# Mutating a nanobody against an ArsR-family regulator

The target is an ArsR-family transcriptional regulator from Gleimia.

Target sequence: MSDYSIDEFTAVVDLFKALASRKRLEILRILFDSPKCVHEICELVEISQPLASQHLRVLRQAKIIALESRGRENIYSIADEHVRHLVIDAIEHMSE

Starting nanobody, numbered sequentially along the chain: EVQLVESGGGLVQAGGSLRLSCVASGIDISLDLMAWYRQPPGNERDWVATIFDTLTDYADSVKGRFTVSRDNAKNTLYLQMNSLEPEDTATYYCWDMDNEIWGQGTLVTVSS

This is the structural model for those sequences.
């Protein structure tokens, strides 16, 4: 048997599952502008810190965003430029 | 009407087990970020477990004893609670974190 027992679409499906959330798309959109700490994300997206932290964990596990510790702050940024383009293209297409 | 309804709570002796259910109606939770929280008497709600797709995470106090799972065909979230301790006494809530909807809660009382 070949290595095709590893579904070539598994990673792609997991990516789309991570993106299939209004809140996670809103978080990504504000991160397109610049890296942000969790407090900024909560304020701009208008969600509580427990909720934001869990959504950010989903995005981090999918490797869409990265976390960097700067002193006492945790800074989130877009880690995958391919996903940035994918999401921007989807938003622009659906607004045509 | 959109709602989450927990069930399966009750009185159980220490060392016992319970399985909680959270049935969603009016929404499909199969792709949602879901969580269990609990509120001990006189305290704030504490995080218990989170599930997204097949990925799970647990509070340290429940690791190895509690298991969160889902049955998407039944639109239902579960919490299997084993080796229960009196400190697990609380009202347990499910939370759809994508739609920001809480259930009404189910009371679990663990006696010594």
């Amino acid at each position: 048997m070949s290595d095709y027992s590893i579904d070539e679409f598994t990673a792609v499906v997991d990516l789309f599952k991570a993106l299939a959330s209004r809140k996670r798309l809103e978080i990504l959109r504000i991160l397109f502008d610049s890296p942000k700490c969790v407090h900024e994300i909560c304020e701009l997206v208008e969600i509580s810190q427990p909720l934001a932290s869990q959504h950010l964990r989903v995005l981090r596990q999918a490797k869409i965003i990265a976390l960097e510790s700067r002193g006492r702050e945790n800074i989130y940024s877009i880690a995958d430029e391919h996903v940035r383009h994918l999401v921007i293209d989807a938003i622009e297409h659906m607004s045509e | 009407e959109v709602q989450l309804v927990e069930s399966g709570g009750g009185l159980v002796q220490a060392g016992g087990s319970l399985r909680l259910s959270c049935v969603a109606s009016g929404i499909d939770i199969s792709l949602d970020l879901m969580a269990w929280y609990r509120q001990p008497p006189g305290n704030e709600r504490d995080w218990v477990a989170t599930i997204f797709d097949t990925l799970t995470d647990y509070a340290d106090s429940v690791k190895g004893r509690f298991t969160v799972s889902r049955d998407n065909a039944k639109n239902t979230l579960y919490l299997q609670m084993n080796s229960l301790e009196p400190e697990d006494t609380a009202t347990y809530y499910c939370w759809d974190m994508d739609n920001e909807i809480w259930g009404q809660g189910t009371l679990v009382t663990v006696s010594s």

Every structure and outcome here comes from a model's prediction, not from an experiment.

## Variant 1

Q: Are methionine in place of the binder's Leu33, glutamine in place of Phe52 and tyrosine in place of Asp98 a help, a hindrance or neither?

A: A large hindrance to predicted binding. In the incumbent, here the starting design, Leu33 (CDR1) and Phe52 (CDR2) both rest against target Val58, while Asp98 (CDR3) pairs with target Arg24. No reliable pose emerges, perhaps because nonpolar surface and a useful charge are removed.

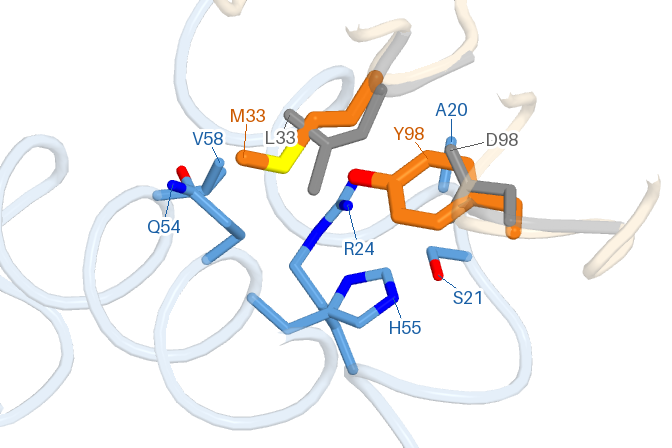
Methionine in place of Leu33 and tyrosine in place of Asp98, overlaid on the incumbent's pose, with old side chains gray, new ones orange and target Arg24, His55 and Val58 blue. Here and below, any dashes link polar atoms that lie close in one sampled model; the text goes by what most predictions agree on, which may be fewer bonds.

## Variant 2

Q: Does binding survive histidine in place of Leu33, glutamine in place of Thr50 and asparagine in place of Asp98?

A: No, it is predicted to weaken sharply. The incumbent's Leu33 and Thr50 lie against target Gln54, where larger polar groups may fit poorly, and asparagine cannot form a salt bridge. The variant's placement is uncertain.

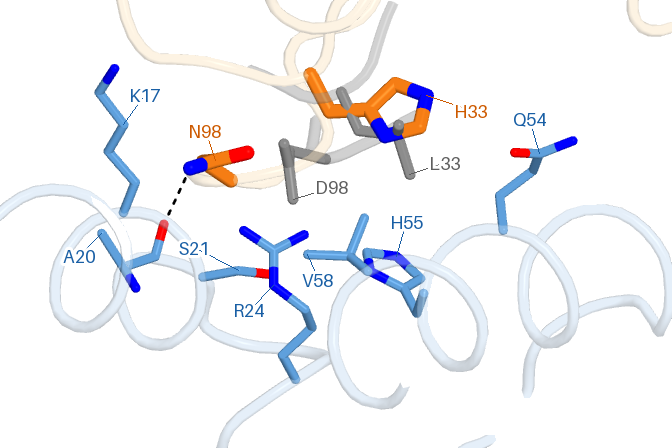
Asparagine in place of Asp98 and histidine in place of Leu33, with target Ser21, Arg24 and His55.

## Variant 3

Q: Suppose the binder had histidine in place of Asp32, asparagine in place of Asp57 and glutamate in place of Asp98. What would happen?

A: Predicted binding improves, making this the incumbent. The longer Glu98 keeps the hydrogen bond to target Ser21 and trades the Arg24 salt bridge for a bond to the target's Arg22 backbone. Asn57 still touches target Arg57 without pairing charges, and His32 makes no steady contact. No mutation can be credited alone.

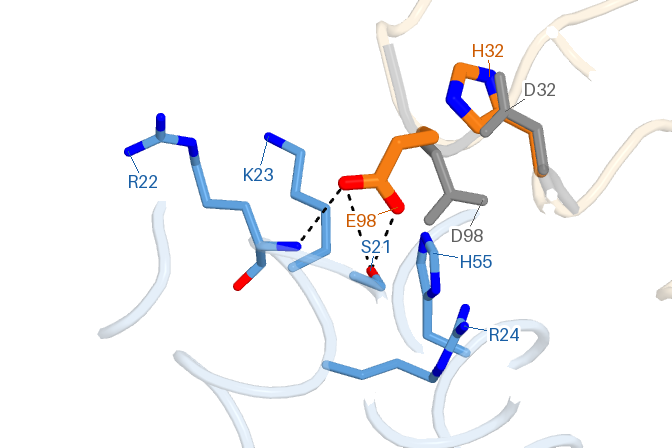
Glutamate in place of Asp98 and histidine in place of Asp32, with target Ser21, Arg22 and Arg24.

## Variant 4

Q: Do glutamate in place of Leu31 and isoleucine in place of both Phe52 and Met97 make a gain-of-binding variant?

A: No, predicted binding falls steeply. The incumbent's Leu31 and Phe52 touch target Lys17, and Met97 covers target Leu51 and Gln54. Added charge or isoleucine's branching may spoil these fits, but no dependable pose confirms it.

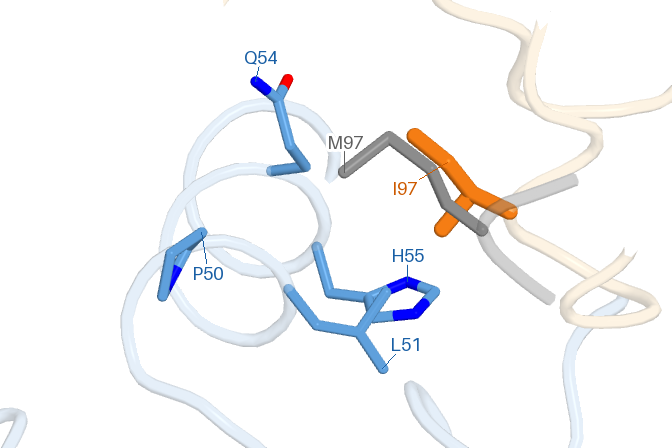
Isoleucine in place of Met97, with target Leu51 and Gln54.

## Variant 5

Q: What is the verdict on aspartate in place of Leu31 and serine in place of both Asn57 and Glu100?

A: A major hindrance, by prediction. Serine may be too short to replace Asn57 against target Arg57, and it lacks the charge Glu100 offers target Lys23. The pose is unresolved, leaving Asp31's role unknown.

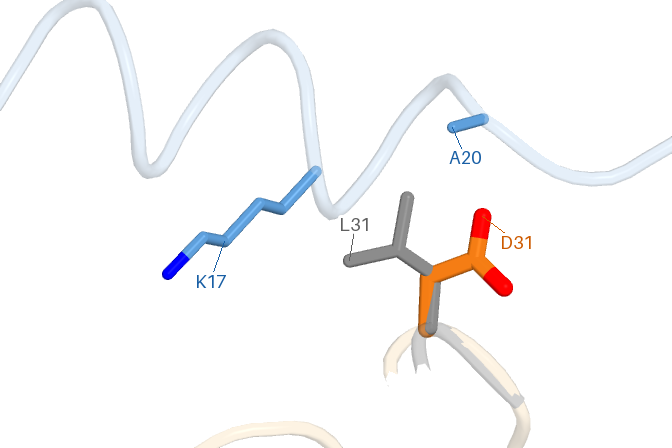
Aspartate in place of Leu31, overlaid on the incumbent's pose, with target Lys17 and Ala20.

## Variant 6

Q: Does binding survive leucine in place of Met97 and aspartate in place of Asn99?

A: Yes, it is predicted to improve, and both mutations join the incumbent. Leu97 preserves the contacts with target Leu51 and Gln54 and the backbone hydrogen bond to target His55, while Asp99 has no steady partner. Elsewhere, Trp47 meets target Arg57, Trp95 meets target Pro50 and Asn57 bonds to target Gln61, although Glu98 loosens its hold. A subtle resettling may explain the gain.

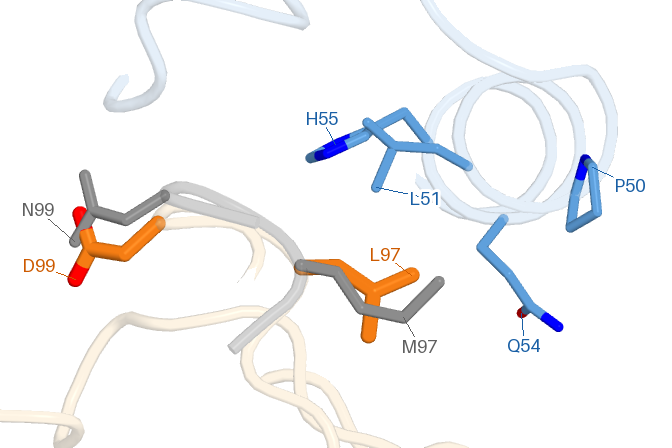
Leucine in place of Met97 and aspartate in place of Asn99, with target Pro50, Leu51 and His55.

## Variant 7

Q: Suppose we put aspartate in place of Phe52, tyrosine in place of Asn57 and leucine in place of Glu100. What follows?

A: Binding is expected to weaken greatly. Aspartate probably suits target Ala18 and Val58 poorly, and the binder gives up its partners for target Gln61 and Lys23. The new contacts cannot be modelled reliably.

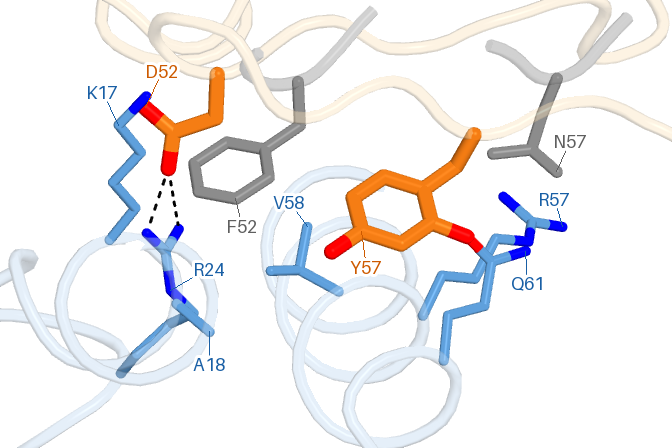
Aspartate in place of Phe52 and tyrosine in place of Asn57, with target Val58 and Gln61.

## Variant 8

Q: Should asparagine in place of Thr50, tyrosine in place of Phe52 and isoleucine in place of Leu55 count as a gain?

A: No, as a large predicted loss. Tyr52 hydrogen-bonds to the target backbone at Lys17 and Ala18 but stops nestling against Ala18 and Arg24. Asn50 bonds to target Gln54 without threonine's close fit, and Ile55 still only grazes target Gln61. The added bonds apparently cannot compensate.

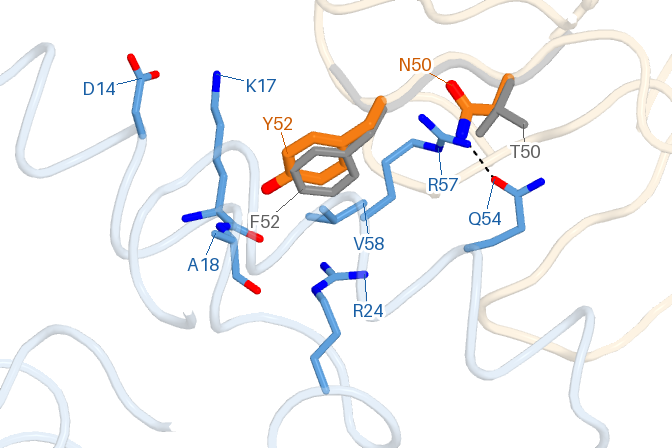
Tyrosine in place of Phe52 and asparagine in place of Thr50, with target Lys17, Ala18 and Gln54.

## Variant 9

Q: Do tryptophan in place of Phe52, asparagine in place of Asp53 and aspartate in place of Glu100 help or hinder?

A: Neither, really: predicted binding is similar, and the incumbent stays. Asn53 replaces a likely repulsion from target Asp14 with a hydrogen bond. However, salt bridges to target Lys17 and Lys23 disappear, and Trp52 misses target Arg24. These effects may cancel.

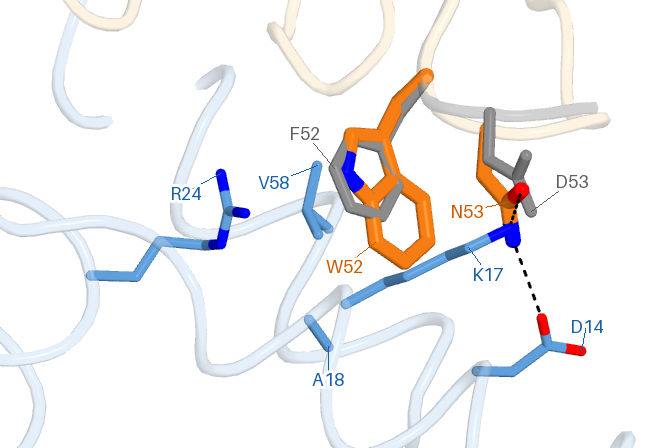
Tryptophan in place of Phe52 and asparagine in place of Asp53, with target Asp14 and Lys17.

## Variant 10

Q: Does binding survive leucine in place of Phe52, glutamine in place of Leu55 and aspartate in place of Glu100?

A: Yes, modelled binding improves, giving a new incumbent. Gln55 turns a glancing contact with target Gln61 into a hydrogen bond, framework Tyr37 bonds to target Gln54, and Glu98 regains the target's Arg22 backbone at the expense of Arg24. These gains may outweigh the narrower reach of Leu52, which keeps only target Val58, and Asp100, which keeps only target Leu51.

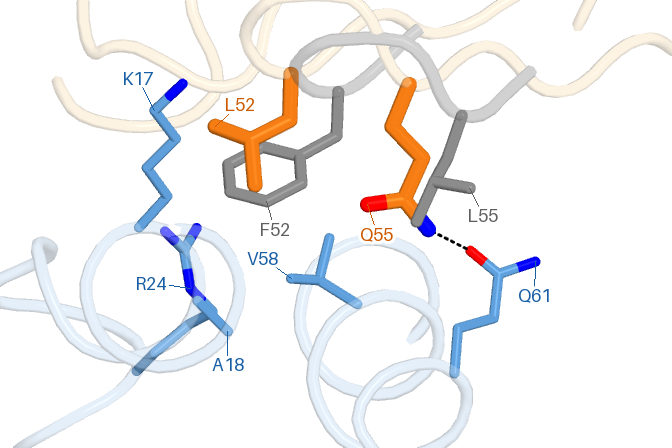
Leucine in place of Phe52 and glutamine in place of Leu55, with target Val58 and Gln61.

## Variant 11

Q: Suppose tryptophan in place of Leu52, glycine in place of Asp53 and leucine in place of Asn57 were introduced. What then?

A: Predicted binding drops sharply. Trp52 adds contact with target Gln61, but Leu57 cannot hydrogen-bond to it, and Gly53 abandons target Lys17. Since variant 9 tolerates tryptophan, the lost polar contacts seem the likelier cause.

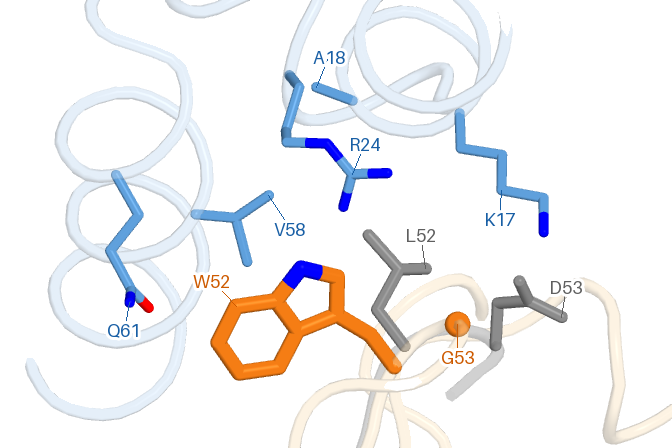
Tryptophan in place of Leu52 and glycine in place of Asp53, with target Lys17, Val58 and Gln61.

## Variant 12

Q: Do glutamate in place of Asp53 and valine in place of Asp100 amount to a gain of binding?

A: No, the computed loss is large. Glu53 retains the salt bridge to target Lys17, Val100 still touches target Leu51, and Glu98 switches from the target's Arg22 backbone to Arg24. These modest shifts do not explain the result.

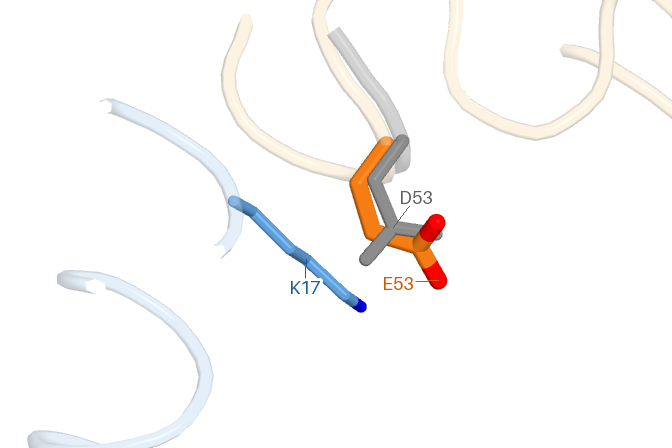
Glutamate in place of Asp53, with target Lys17.

## Variant 13

Q: Are leucine in place of Asp53, serine in place of Leu97 and isoleucine in place of Glu98 a help or a hindrance?

A: A severe hindrance to predicted binding. No trustworthy pose remains, plausibly because the acids facing target Lys17 and Ser21 become nonpolar, while serine offers target Leu51 little to rest against.

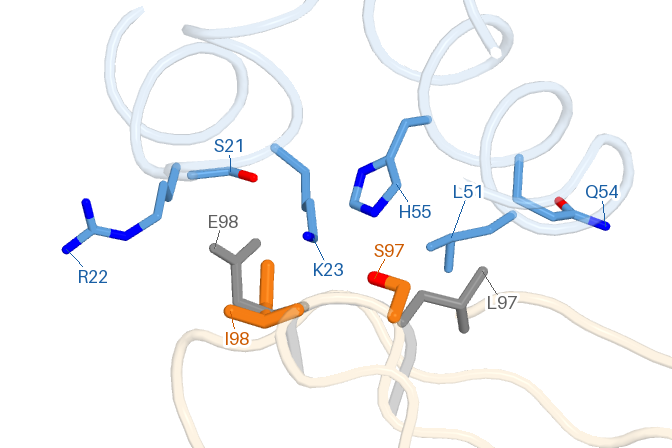
Serine in place of Leu97 and isoleucine in place of Glu98, overlaid on the incumbent's pose, with target Ser21 and Leu51.

## Variant 14

Q: Does binding withstand valine in place of Thr50, lysine in place of Asn57 and methionine in place of Leu97?

A: No, it is predicted to weaken greatly. Val50 and Met97 keep their predecessors' contacts, but Lys57 loses the bond to target Gln61 and may repel target Arg57. Framework Tyr37 and Trp47 also lose their target contacts.

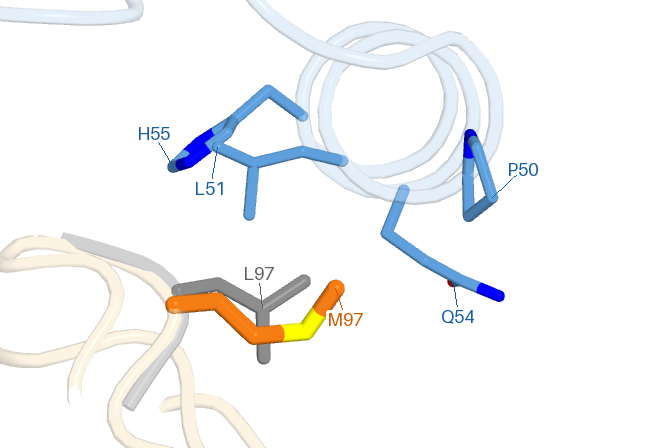
Methionine in place of Leu97, with target Leu51, Gln54 and His55.

## Variant 15

Q: Suppose the binder had threonine in place of both Leu33 and Leu52, and isoleucine in place of Thr50. How would it fare?

A: Far worse, in predicted binding. The original residues cover target Gln54, His55 and Val58. Side chains that branch near the backbone may fit this helix badly, though the pose is too uncertain to tell.

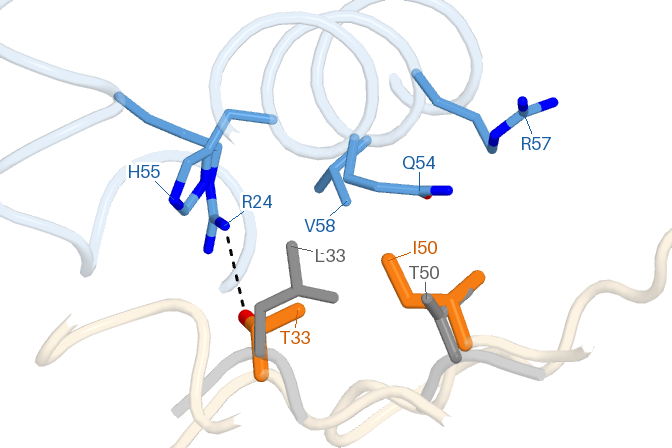
Threonine in place of Leu33 and isoleucine in place of Thr50, with target Gln54 and Val58.

## Variant 16

Q: Should tyrosine in place of Leu52 with arginine in place of Glu98 be considered a gain-of-binding variant?

A: No, it loses heavily in predicted binding. Arginine brings positive charge to the target's basic stretch from Arg22 to Arg24, where Glu98 accepts a backbone hydrogen bond. Repulsion is plausible, but no convincing pose emerges, and tyrosine may contribute.

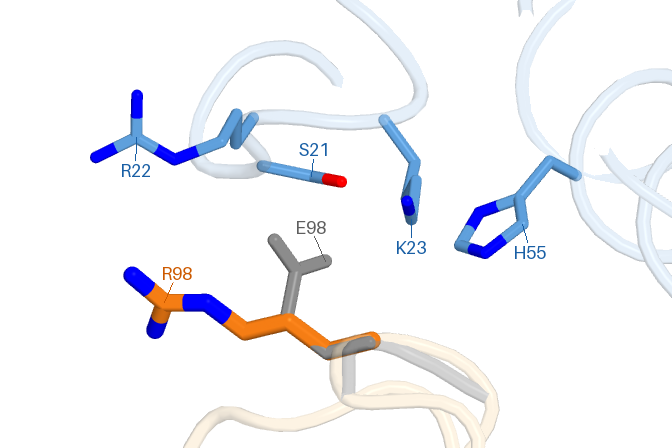
Arginine in place of Glu98, overlaid on the incumbent's pose, with target Ser21, Arg22 and Lys23.

## Variant 17

Q: What is the verdict on arginine in place of Leu52 and alanine in place of Leu97?

A: A large predicted hindrance. Arg52 still touches target Val58 but approaches the like-charged target Arg24. Ala97 keeps its backbone bond to target His55, yet no longer reaches target Leu51 or Gln54. Both probably cost something.

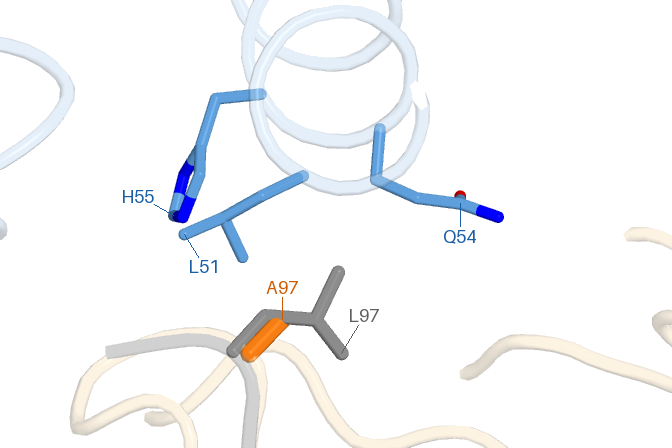
Alanine in place of Leu97, with target Leu51, Gln54 and His55.

## Variant 18

Q: Does binding survive histidine in place of Leu52 and threonine in place of Asp100 intact?

A: No, predicted binding weakens. His52 adds hydrogen bonds to the target's Lys17 backbone and Arg24, but Thr100 only brushes target Leu51 and Lys23. Tyr37 and Glu98 lose their respective bonds to target Gln54 and Arg22, which may tip the balance.

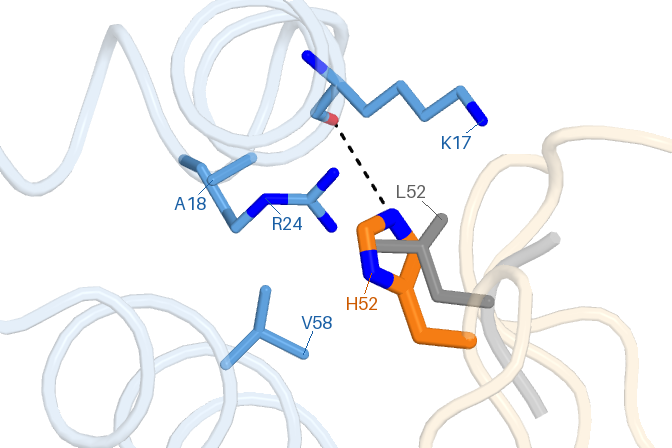
Histidine in place of Leu52, with target Lys17, Arg24 and Val58.

## What the target wants

The best design is variant 10, which also carries the mutations of variants 3 and 6. Its predicted binding is far better than the starting design's, and its interface is modelled with confidence.

Final sequence: EVQLVESGGGLVQAGGSLRLSCVASGIDISLHLMAWYRQPPGNERDWVATILDTQTNYADSVKGRFTVSRDNAKNTLYLQMNSLEPEDTATYYCWDLEDDIWGQGTLVTVSS

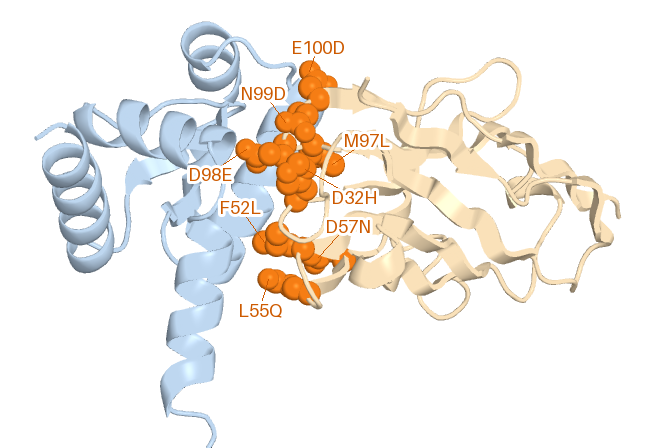
The final complex, with the target pale blue, the binder pale orange and side chains that differ from the start as orange spheres.

The predictions favor nonpolar cover for the target helix from Pro50 to Val58, supplied by the binder's Leu33, Trp47, Leu52, Trp95 and Leu97, with a compact Thr50 alongside. They also favor neutral hydrogen-bonding partners: Tyr37 for target Gln54, and Gln55 and Asn57 for target Gln61. Acids complete the interface, with Asp53 at target Lys17, Glu98 at target Ser21 and Arg22, and Asp100 beside target Leu51.

In the binder, the predictions disfavor positive charge at 52, 57 or 98, small side chains at 97, polar ones at 33 or 52, and loss of the acid at 98 or 100. Extra hydrogen bonds do not by themselves ensure a predicted gain. Because every variant combines mutations, each of these preferences remains an inference.